The starting design was an 80-residue minibinder that laid two helices against its target, a GntR family transcriptional regulator from Actinomycetes.

Target sequence: MRGPAPHPTASQTDVVIDGIKAMILSGELGPGSRLPVEKDLAARLGVSRGPLREGVRALVLLGVLGTRRGDGTYVTSLDPARLFEPVGFLADLPGRDDAVHLARVRRVLEVEGVGRAAVEIDDATLRELRTLLDSVDALLDEPDHDLTAVIDADLRFHAVVHRASGNPVLAGLLDSLAGSTARARLWRAIREDGAVRVAQAEHRAILAALEAHDADRARVHMAAHLMGVEEYAATLL

Starting binder sequence: GRPPQKIRQLRNYARIIPKYAAQIRAKLIRLRANLESGNDWDDVQFENEELTHEILKDTAFLRMLIREYEEGMREYRRRQ

A model of the two together, with the target as the first chain:
């Protein structure tokens, strides 16, 4: 097979990114592997050193590659949570319309995650979730309860559920999106009296479904909870 | 009984603004410590990138909270 027609929009930087990705996908490079020296890699990929450095820098930013004190460049652990950090950054940039679309994607993923968690969750994790919700009840009993602590517990509840799904890629993606909602949840809690108590009741319903290992009920309760959050996101702007 | 919702809202802004400022300060202190250690392992580098992003987002949010508080206080005083 002859090579394809030229790529009119492809840059040498894109060639570098694609080439290094191919070396990782093939297994030639794995977690902890050191890249070939810059000169050899540039020659191998058919690019000059400038575009090579740009492509490597992009992959370092994405968390695919890392550097050490002038000792070279290597492939990172490729932990899903680390790999989705740029998604979290981009998720914080969208306007009002994009925020609604992102929230809906997040809901699809969280609903799948909680359904799997209902099947997979162990007793130790159920105890952790129960303890978190009990601590929120104690906070809410205070007349001037600490909303920051309440929202932090809310976020941790969801993070523990994501982890319990048994799918680290799904958990990593959801974790990268979680920071974008923290500020919205806090702002809503300030503006709407009682919002945190409603959320707590919804979390209790989700926990009860998880304790029963009832995936269908867990999905329904999580979906209803997240749709309520989405309504507030839509009204913030 | 409880104060009107608007007053509780304003009190929440006033309580949360300094706590959020303290969170930003803690992240700046950690960023400075990472930079002064001279450690350039990839884990420290990614933590610094995360801290920088969070500081920027937290700062923008803090400015919005202050703006909302100031506007809310002006509105409240006009109705007194």
């Amino acid at each position: 097979m002859r090579g394809p027609a030229p790529h009119p929009t492809a840059s040498q930087t894109d060639v570098v990114i694609d080439g290094i990705k191919a070396m990782i996908l093939s297994g030639e490079l794995g977690p902890g592997s050191r890249l070939p020296v810059e000169k050899d890699l540039a020659a191998r990929l058919g690019v000059s050193r400038g575009p090579l450095r740009e492509g490597v820098r992009a992959l370092v930013l994405l968390g695919v590659l890392g550097t050490r004190r002038g000792d070279g460049t290597y492939v990172t652990s490729l932990d899903p949570a680390r790999l989705f950090e740029p998604v979290g950054f981009l998720a914080d940039l969208p306007g009002r319309d994009d925020a609604v679309h992102l929230a809906r994607v997040r809901r699809v993923l969280e609903v799948e995650g909680v359904g799997r968690a209902a099947v997979e969750i162990d007793d130790a994790t159920l105890r952790e979730l129960r303890t978190l919700l009990d601590s929120v009840d104690a906070l809410l009993d205070e007349p001037d309860h600490d909303l920051t602590a309440v929202i932090d517990a809310d976020l941790r509840f969801h993070a523990v559920v994501h982890r319990a799904s048994g799918n680290p890629v799904l958990a990593g993606l959801l974790d990268s999106l979680a920071g974008s909602t923290a500020r919205a949840r806090l702002w809503r809690a300030i503006r709407e009296d009682g919002a945190v108590r409603v959320a707590q009741a919804e979390h209790r319903a989700i926990l009860a479904a998880l304790e029963a290992h009832d995936a269908d009920r867990a999905r329904v309760h999580m979906a209803a909870h997240l749709m309520g959050v989405e309504e507030y996101a839509a009204t913030l702007l | 009984g409880r104060p009107p919702q608007k007053i509780r809202q304003l009190r929440n802004y006033a309580r949360i603004i300094p706590k959020y400022a303290a969170q930003i300060r803690a992240k700046l202190i950690r960023l400075r410590a990472n930079l002064e250690s001279g450690n350039d392992w990839d884990d420290v580098q990614f933590e610094n990138e995360e801290l920088t992003h969070e500081i920027l987002k937290d700062t923008a949010f803090l400015r919005m909270l202050i703006r909302e508080y100031e506007e809310g206080m002006r509105e409240y005083r006009r109705r007194q």

All structures and outcomes here were computed rather than measured, with each effect judged from a predicted interface.

On helix 1, binder N12, Y13, I16 and Y20 covered the target's nonpolar L147, L186 and I190, while R8, R15 and K19 paired with target aspartates. On helix 2, binder F61 and M64 lay against target W187, and acidic side chains reached target R183 and R191. Between the helices, binder D40 paired with target R69.

## K57R

With K57R included, the binder was predicted to track the starting design closely. Like lysine, arginine formed a salt bridge with target D92 while sitting near the positive target R183, so the mix of attraction and repulsion persisted. Binder D58 lost its bridge to R183, and the start remained the working design.

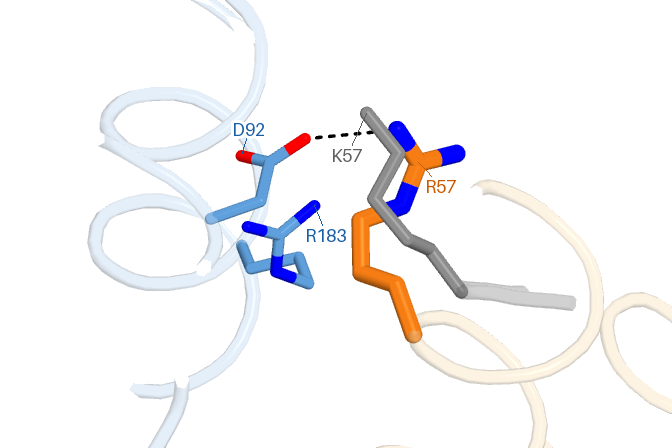
K57R beside target D92 and R183, with the old side chain gray, the new one orange and target residues blue. Each close-up shows one of several predicted models, with close polar atoms joined by dashes; only those that persist from model to model count as bonds in the text.

## M64E

M64E weakened the predicted interaction with the target and was dropped. Methionine had rested on target W187, and the mutant could not be placed reliably. In this background, a carboxylate may have been a poor substitute for nonpolar contact with the ring.

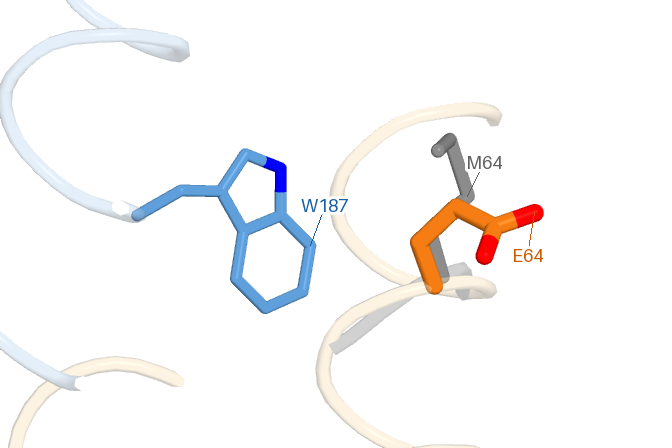
M64E with target W187.

## I16R

The I16R mutant was predicted to be a far weaker binder than the working design. Isoleucine had nestled among target L147, L186 and I190, and with arginine no dependable binding arrangement emerged. A long, charged side chain probably could not be accommodated in that hydrophobic patch.

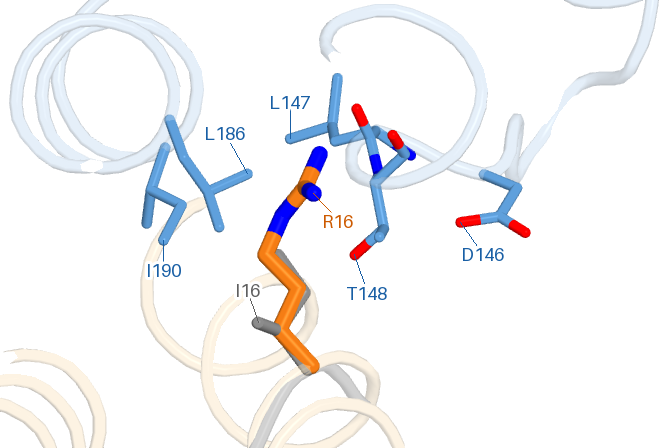
I16R laid onto the earlier design's pose, with target D146, L147, T148, L186 and I190.

## W41D+Q45N

For W41D+Q45N, predicted affinity rose, and the mutant became the working design. Binder W41 had made no consistent target contact, whereas D41 grazed target T67, R68 and R69. Position 45 had no lasting partner before or after. Elsewhere, binder D42 gained contact with target T67, and binder N12 a hydrogen bond to the backbone of target I190. An acid plausibly suited the two nearby arginines, but neither mutation was tried alone.

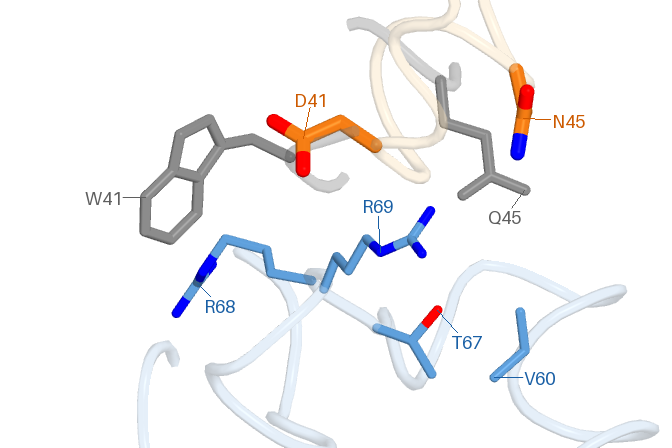
W41D+Q45N with target V60, T67, R68 and R69.

## N12M

Modelled binding after N12M was weaker, so asparagine stayed. It had touched target L147 and I190 and hydrogen-bonded to the I190 backbone, while methionine only brushed target A189 and I190. Binder Q9 also lost its packing against target R191. The site appeared to favor a short hydrogen-bond donor over extra hydrophobic bulk.

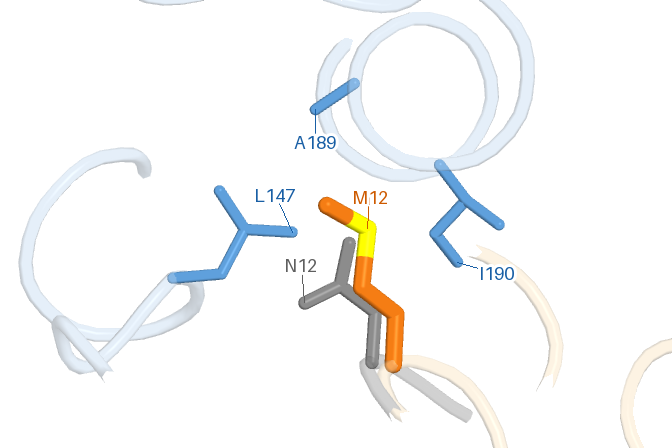
N12M with target L147, A189 and I190.

## E68Q

As long as it carried E68Q, the binder was expected to underperform the working design. Glutamate had formed a salt bridge with target R191, whereas neutral glutamine leaned on target W187. New contacts elsewhere, including a hydrogen bond from binder Y13 to R191, apparently did not make up for the lost charge pair. E68 was kept.

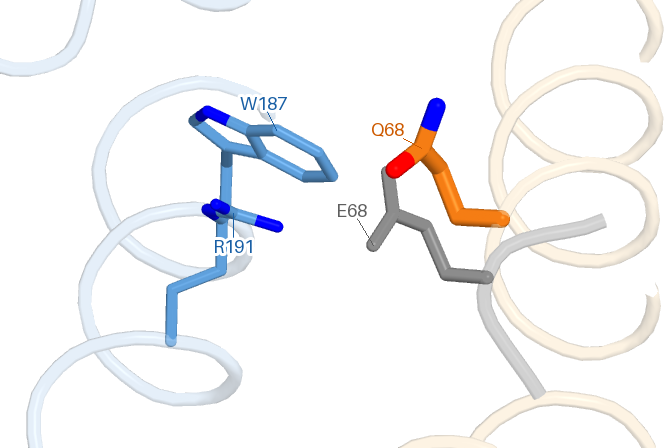
E68Q with target W187 and R191.

## D42W

D42W greatly weakened the computed interaction and was discarded. At the start of helix 2, aspartate had sat against target G66 and T67 and hydrogen-bonded to T67. The mutant had no trustworthy pose, perhaps because an indole was too large to fit so near the target's strand.

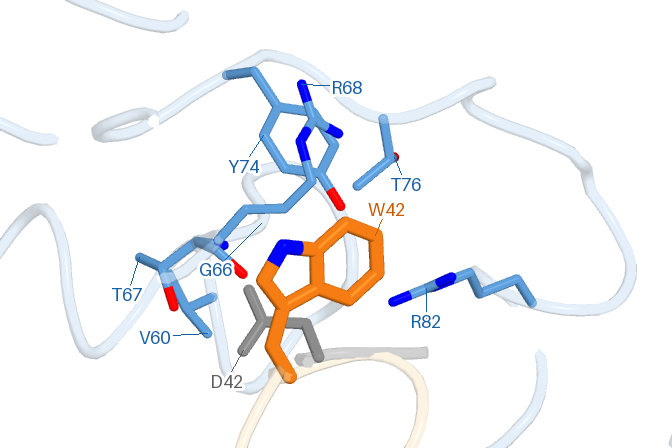
D42W laid onto the earlier design's pose, with target residues including G66, T67 and Y74.

## F61W+L65W

The F61W+L65W mutant was modelled as a weaker binder than the working design. Binder W61 kept phenylalanine's contacts with target R183 and W187 and added A184. Binder position 65 went from skimming target W187 and I190 to pressing on R183 and L186. The binder shifted, losing contacts with target I190, R191 and D193. The larger rings may have pushed helix 1 out of place, though their separate effects were unknown.

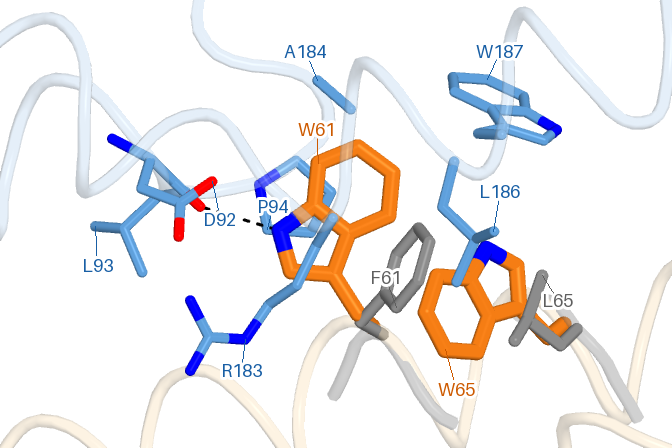
F61W+L65W with target residues including R183, A184, L186 and W187.

## Y13W+D43E

For Y13W+D43E, predicted affinity fell sharply relative to the working design. Binder Y13 had lain on target I190, and binder D43 had formed a salt bridge with target R82. Both replacements were larger and might have disturbed a close fit, but without a reliable pose the contacts could not explain the loss or assign it to either.

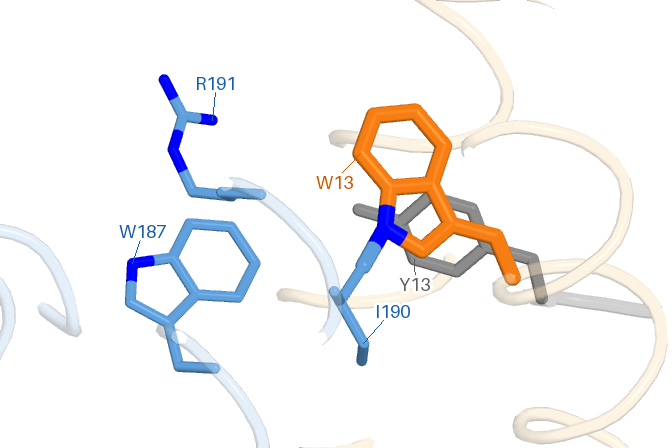
Y13W with target W187, I190 and R191.

## D42S

Predicted binding after D42S was stronger, and the mutation joined the working design. Serine stayed against target G66 and hydrogen-bonded to the T67 backbone, including a link between the two main chains. Binder M64 gained contact with target L236, while binder R2 lost a salt bridge to target D193. Taken with D42W, this suggested that a small polar residue let the binder settle against the strand.

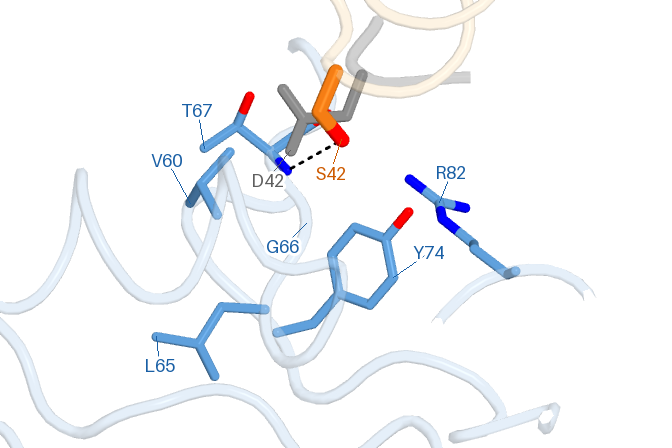
D42S with target residues including L65, G66 and T67.

## D58T+E68Q

With D58T+E68Q included, the binder was predicted to fall far short of the working design. Binder D58 had paired with target R183, and binder E68 with target R191 while also touching W187. Neither neutral replacement held a stable contact, and the binder sat differently. The two acids probably helped orient helix 2, although D58T was never tried alone.

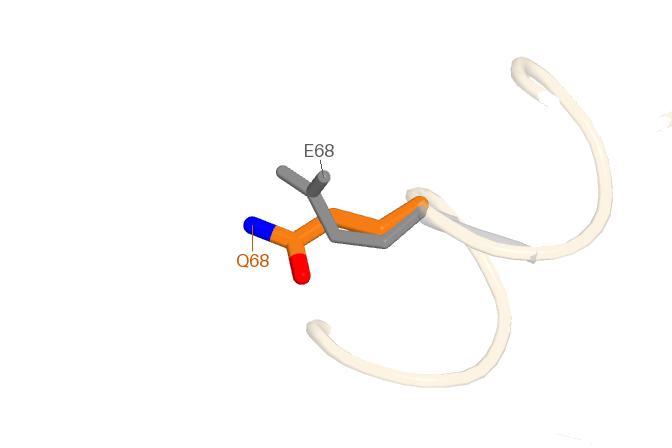
E68Q with the old binder laid onto the new pose and no target residue near enough to draw.

## K57A

K57A strengthened the modelled interaction and was carried forward. Alanine still touched target D92 but gave up both the salt bridge to it and the like-charge encounter with target R183. Hydrogen bonds appeared from binder Y13 to target R191 and from binder H53 to target E85. Since arginine here had changed little, removing a long, positive side chain beside R183 seemed worth more than the bridge.

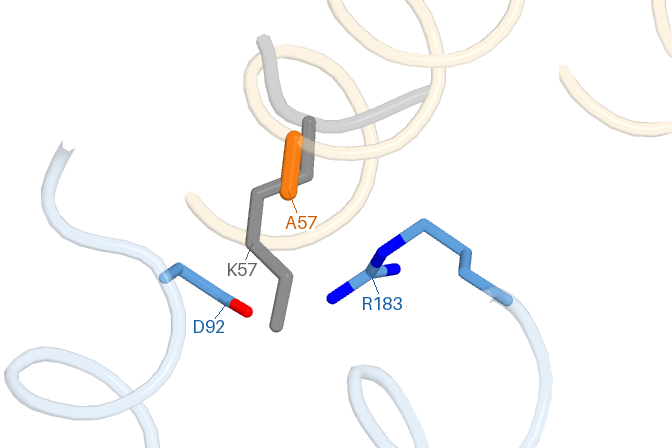
K57A with target D92 and R183.

## Q9I+M64E

The Q9I+M64E mutant was about the same as the working design in predicted binding and was not adopted. Isoleucine stayed against target R191 but lacked glutamine's hydrogen bond to its backbone. Glutamate lost methionine's contacts with target W187 and L236. M64E alone had hurt earlier, so either Q9I compensated or the newer background was more tolerant; the contacts did not show which.

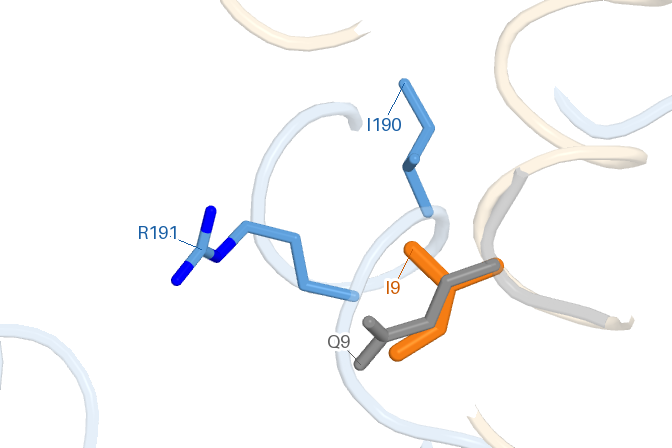
Q9I with target I190 and R191.

## Q5Y+I16V

For Q5Y+I16V, computed affinity rose, and both mutations entered the working design. Binder Y5 only grazed target R191, remaining as peripheral as glutamine had been. Valine kept contact with target L147, L186 and I190 but no longer reached T148, and binder Y13 gained packing against R191. A smaller nonpolar residue may have seated helix 1 better, but the gain could not be credited to either mutation alone.

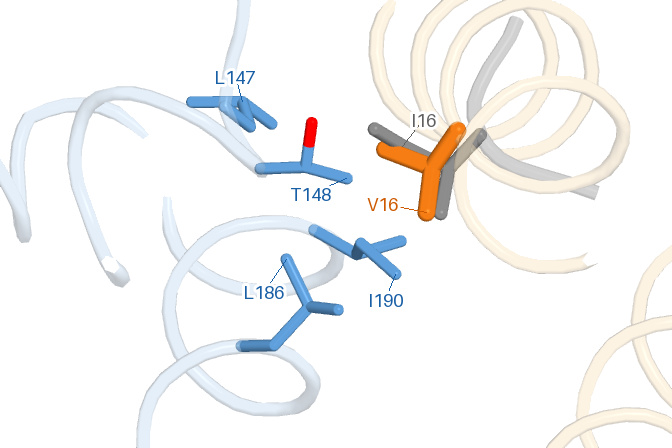
I16V with target L147, T148, L186 and I190.

## Y20I

Expected binding after Y20I was essentially the same, and tyrosine stayed. Both side chains rested on target L186, suggesting that nonpolar contact sufficed without the ring or hydroxyl. Added contacts from binder K19 to target T148 and from binder F61 to L186 brought no clear benefit.

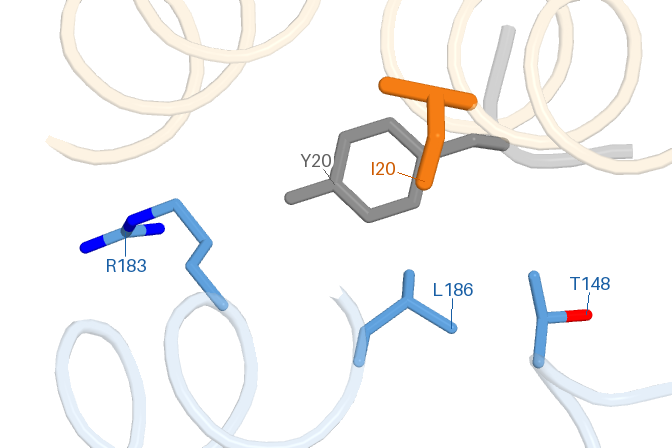
Y20I with target T148, R183 and L186.

## Q9Y+Y13W

Carrying Q9Y+Y13W, the binder was predicted to underperform the working design. Binder position 9 moved from target R191 to D193, while binder W13 kept target I190 but exchanged R191 for W187. Both positions lost hydrogen bonds to R191, and binder N12 and E68 lost theirs to I190 and W187, respectively. The bulkier pair probably disrupted this polar network.

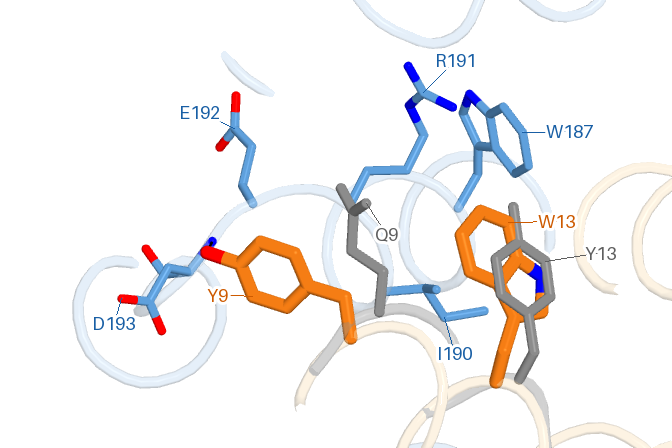
Q9Y+Y13W with target W187, I190, R191, E192 and D193.

## The final design and what the target favored

The best design combined Q5Y+I16V+W41D+D42S+Q45N+K57A. It was predicted to bind far better than the start, with a confidently modelled interface.

Final binder sequence: GRPPYKIRQLRNYARVIPKYAAQIRAKLIRLRANLESGNDDSDVNFENEELTHEILADTAFLRMLIREYEEGMREYRRRQ

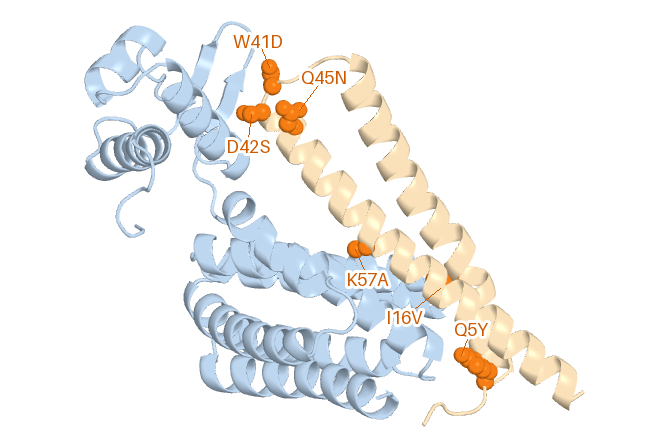
The final complex, with the target pale blue, the binder pale orange and side chains that differ from the start as orange spheres.

On binder helix 1, the predictions favored a compact nonpolar residue at 16 against target L147, L186 and I190, with N12 and Y13 supplying hydrogen bonds to target I190 and R191. Binder position 20 accepted tyrosine or isoleucine. Near the target's strand, they favored a small polar residue at binder position 42, and possibly an acid at 41.

Along helix 2, they favored alanine over a positive residue at 57, and acids at 58 and 68 toward the target's R183 to R191 stretch, although binder E68 ended up hydrogen-bonded to target W187. Binder F61 and M64 covered that tryptophan, with mixed evidence on the need for methionine. The predictions argued against arginine at 16, methionine at 12, neutralizing 68 and tryptophan at 42, and, from paired mutations only, against tryptophan at 13, 61 and 65.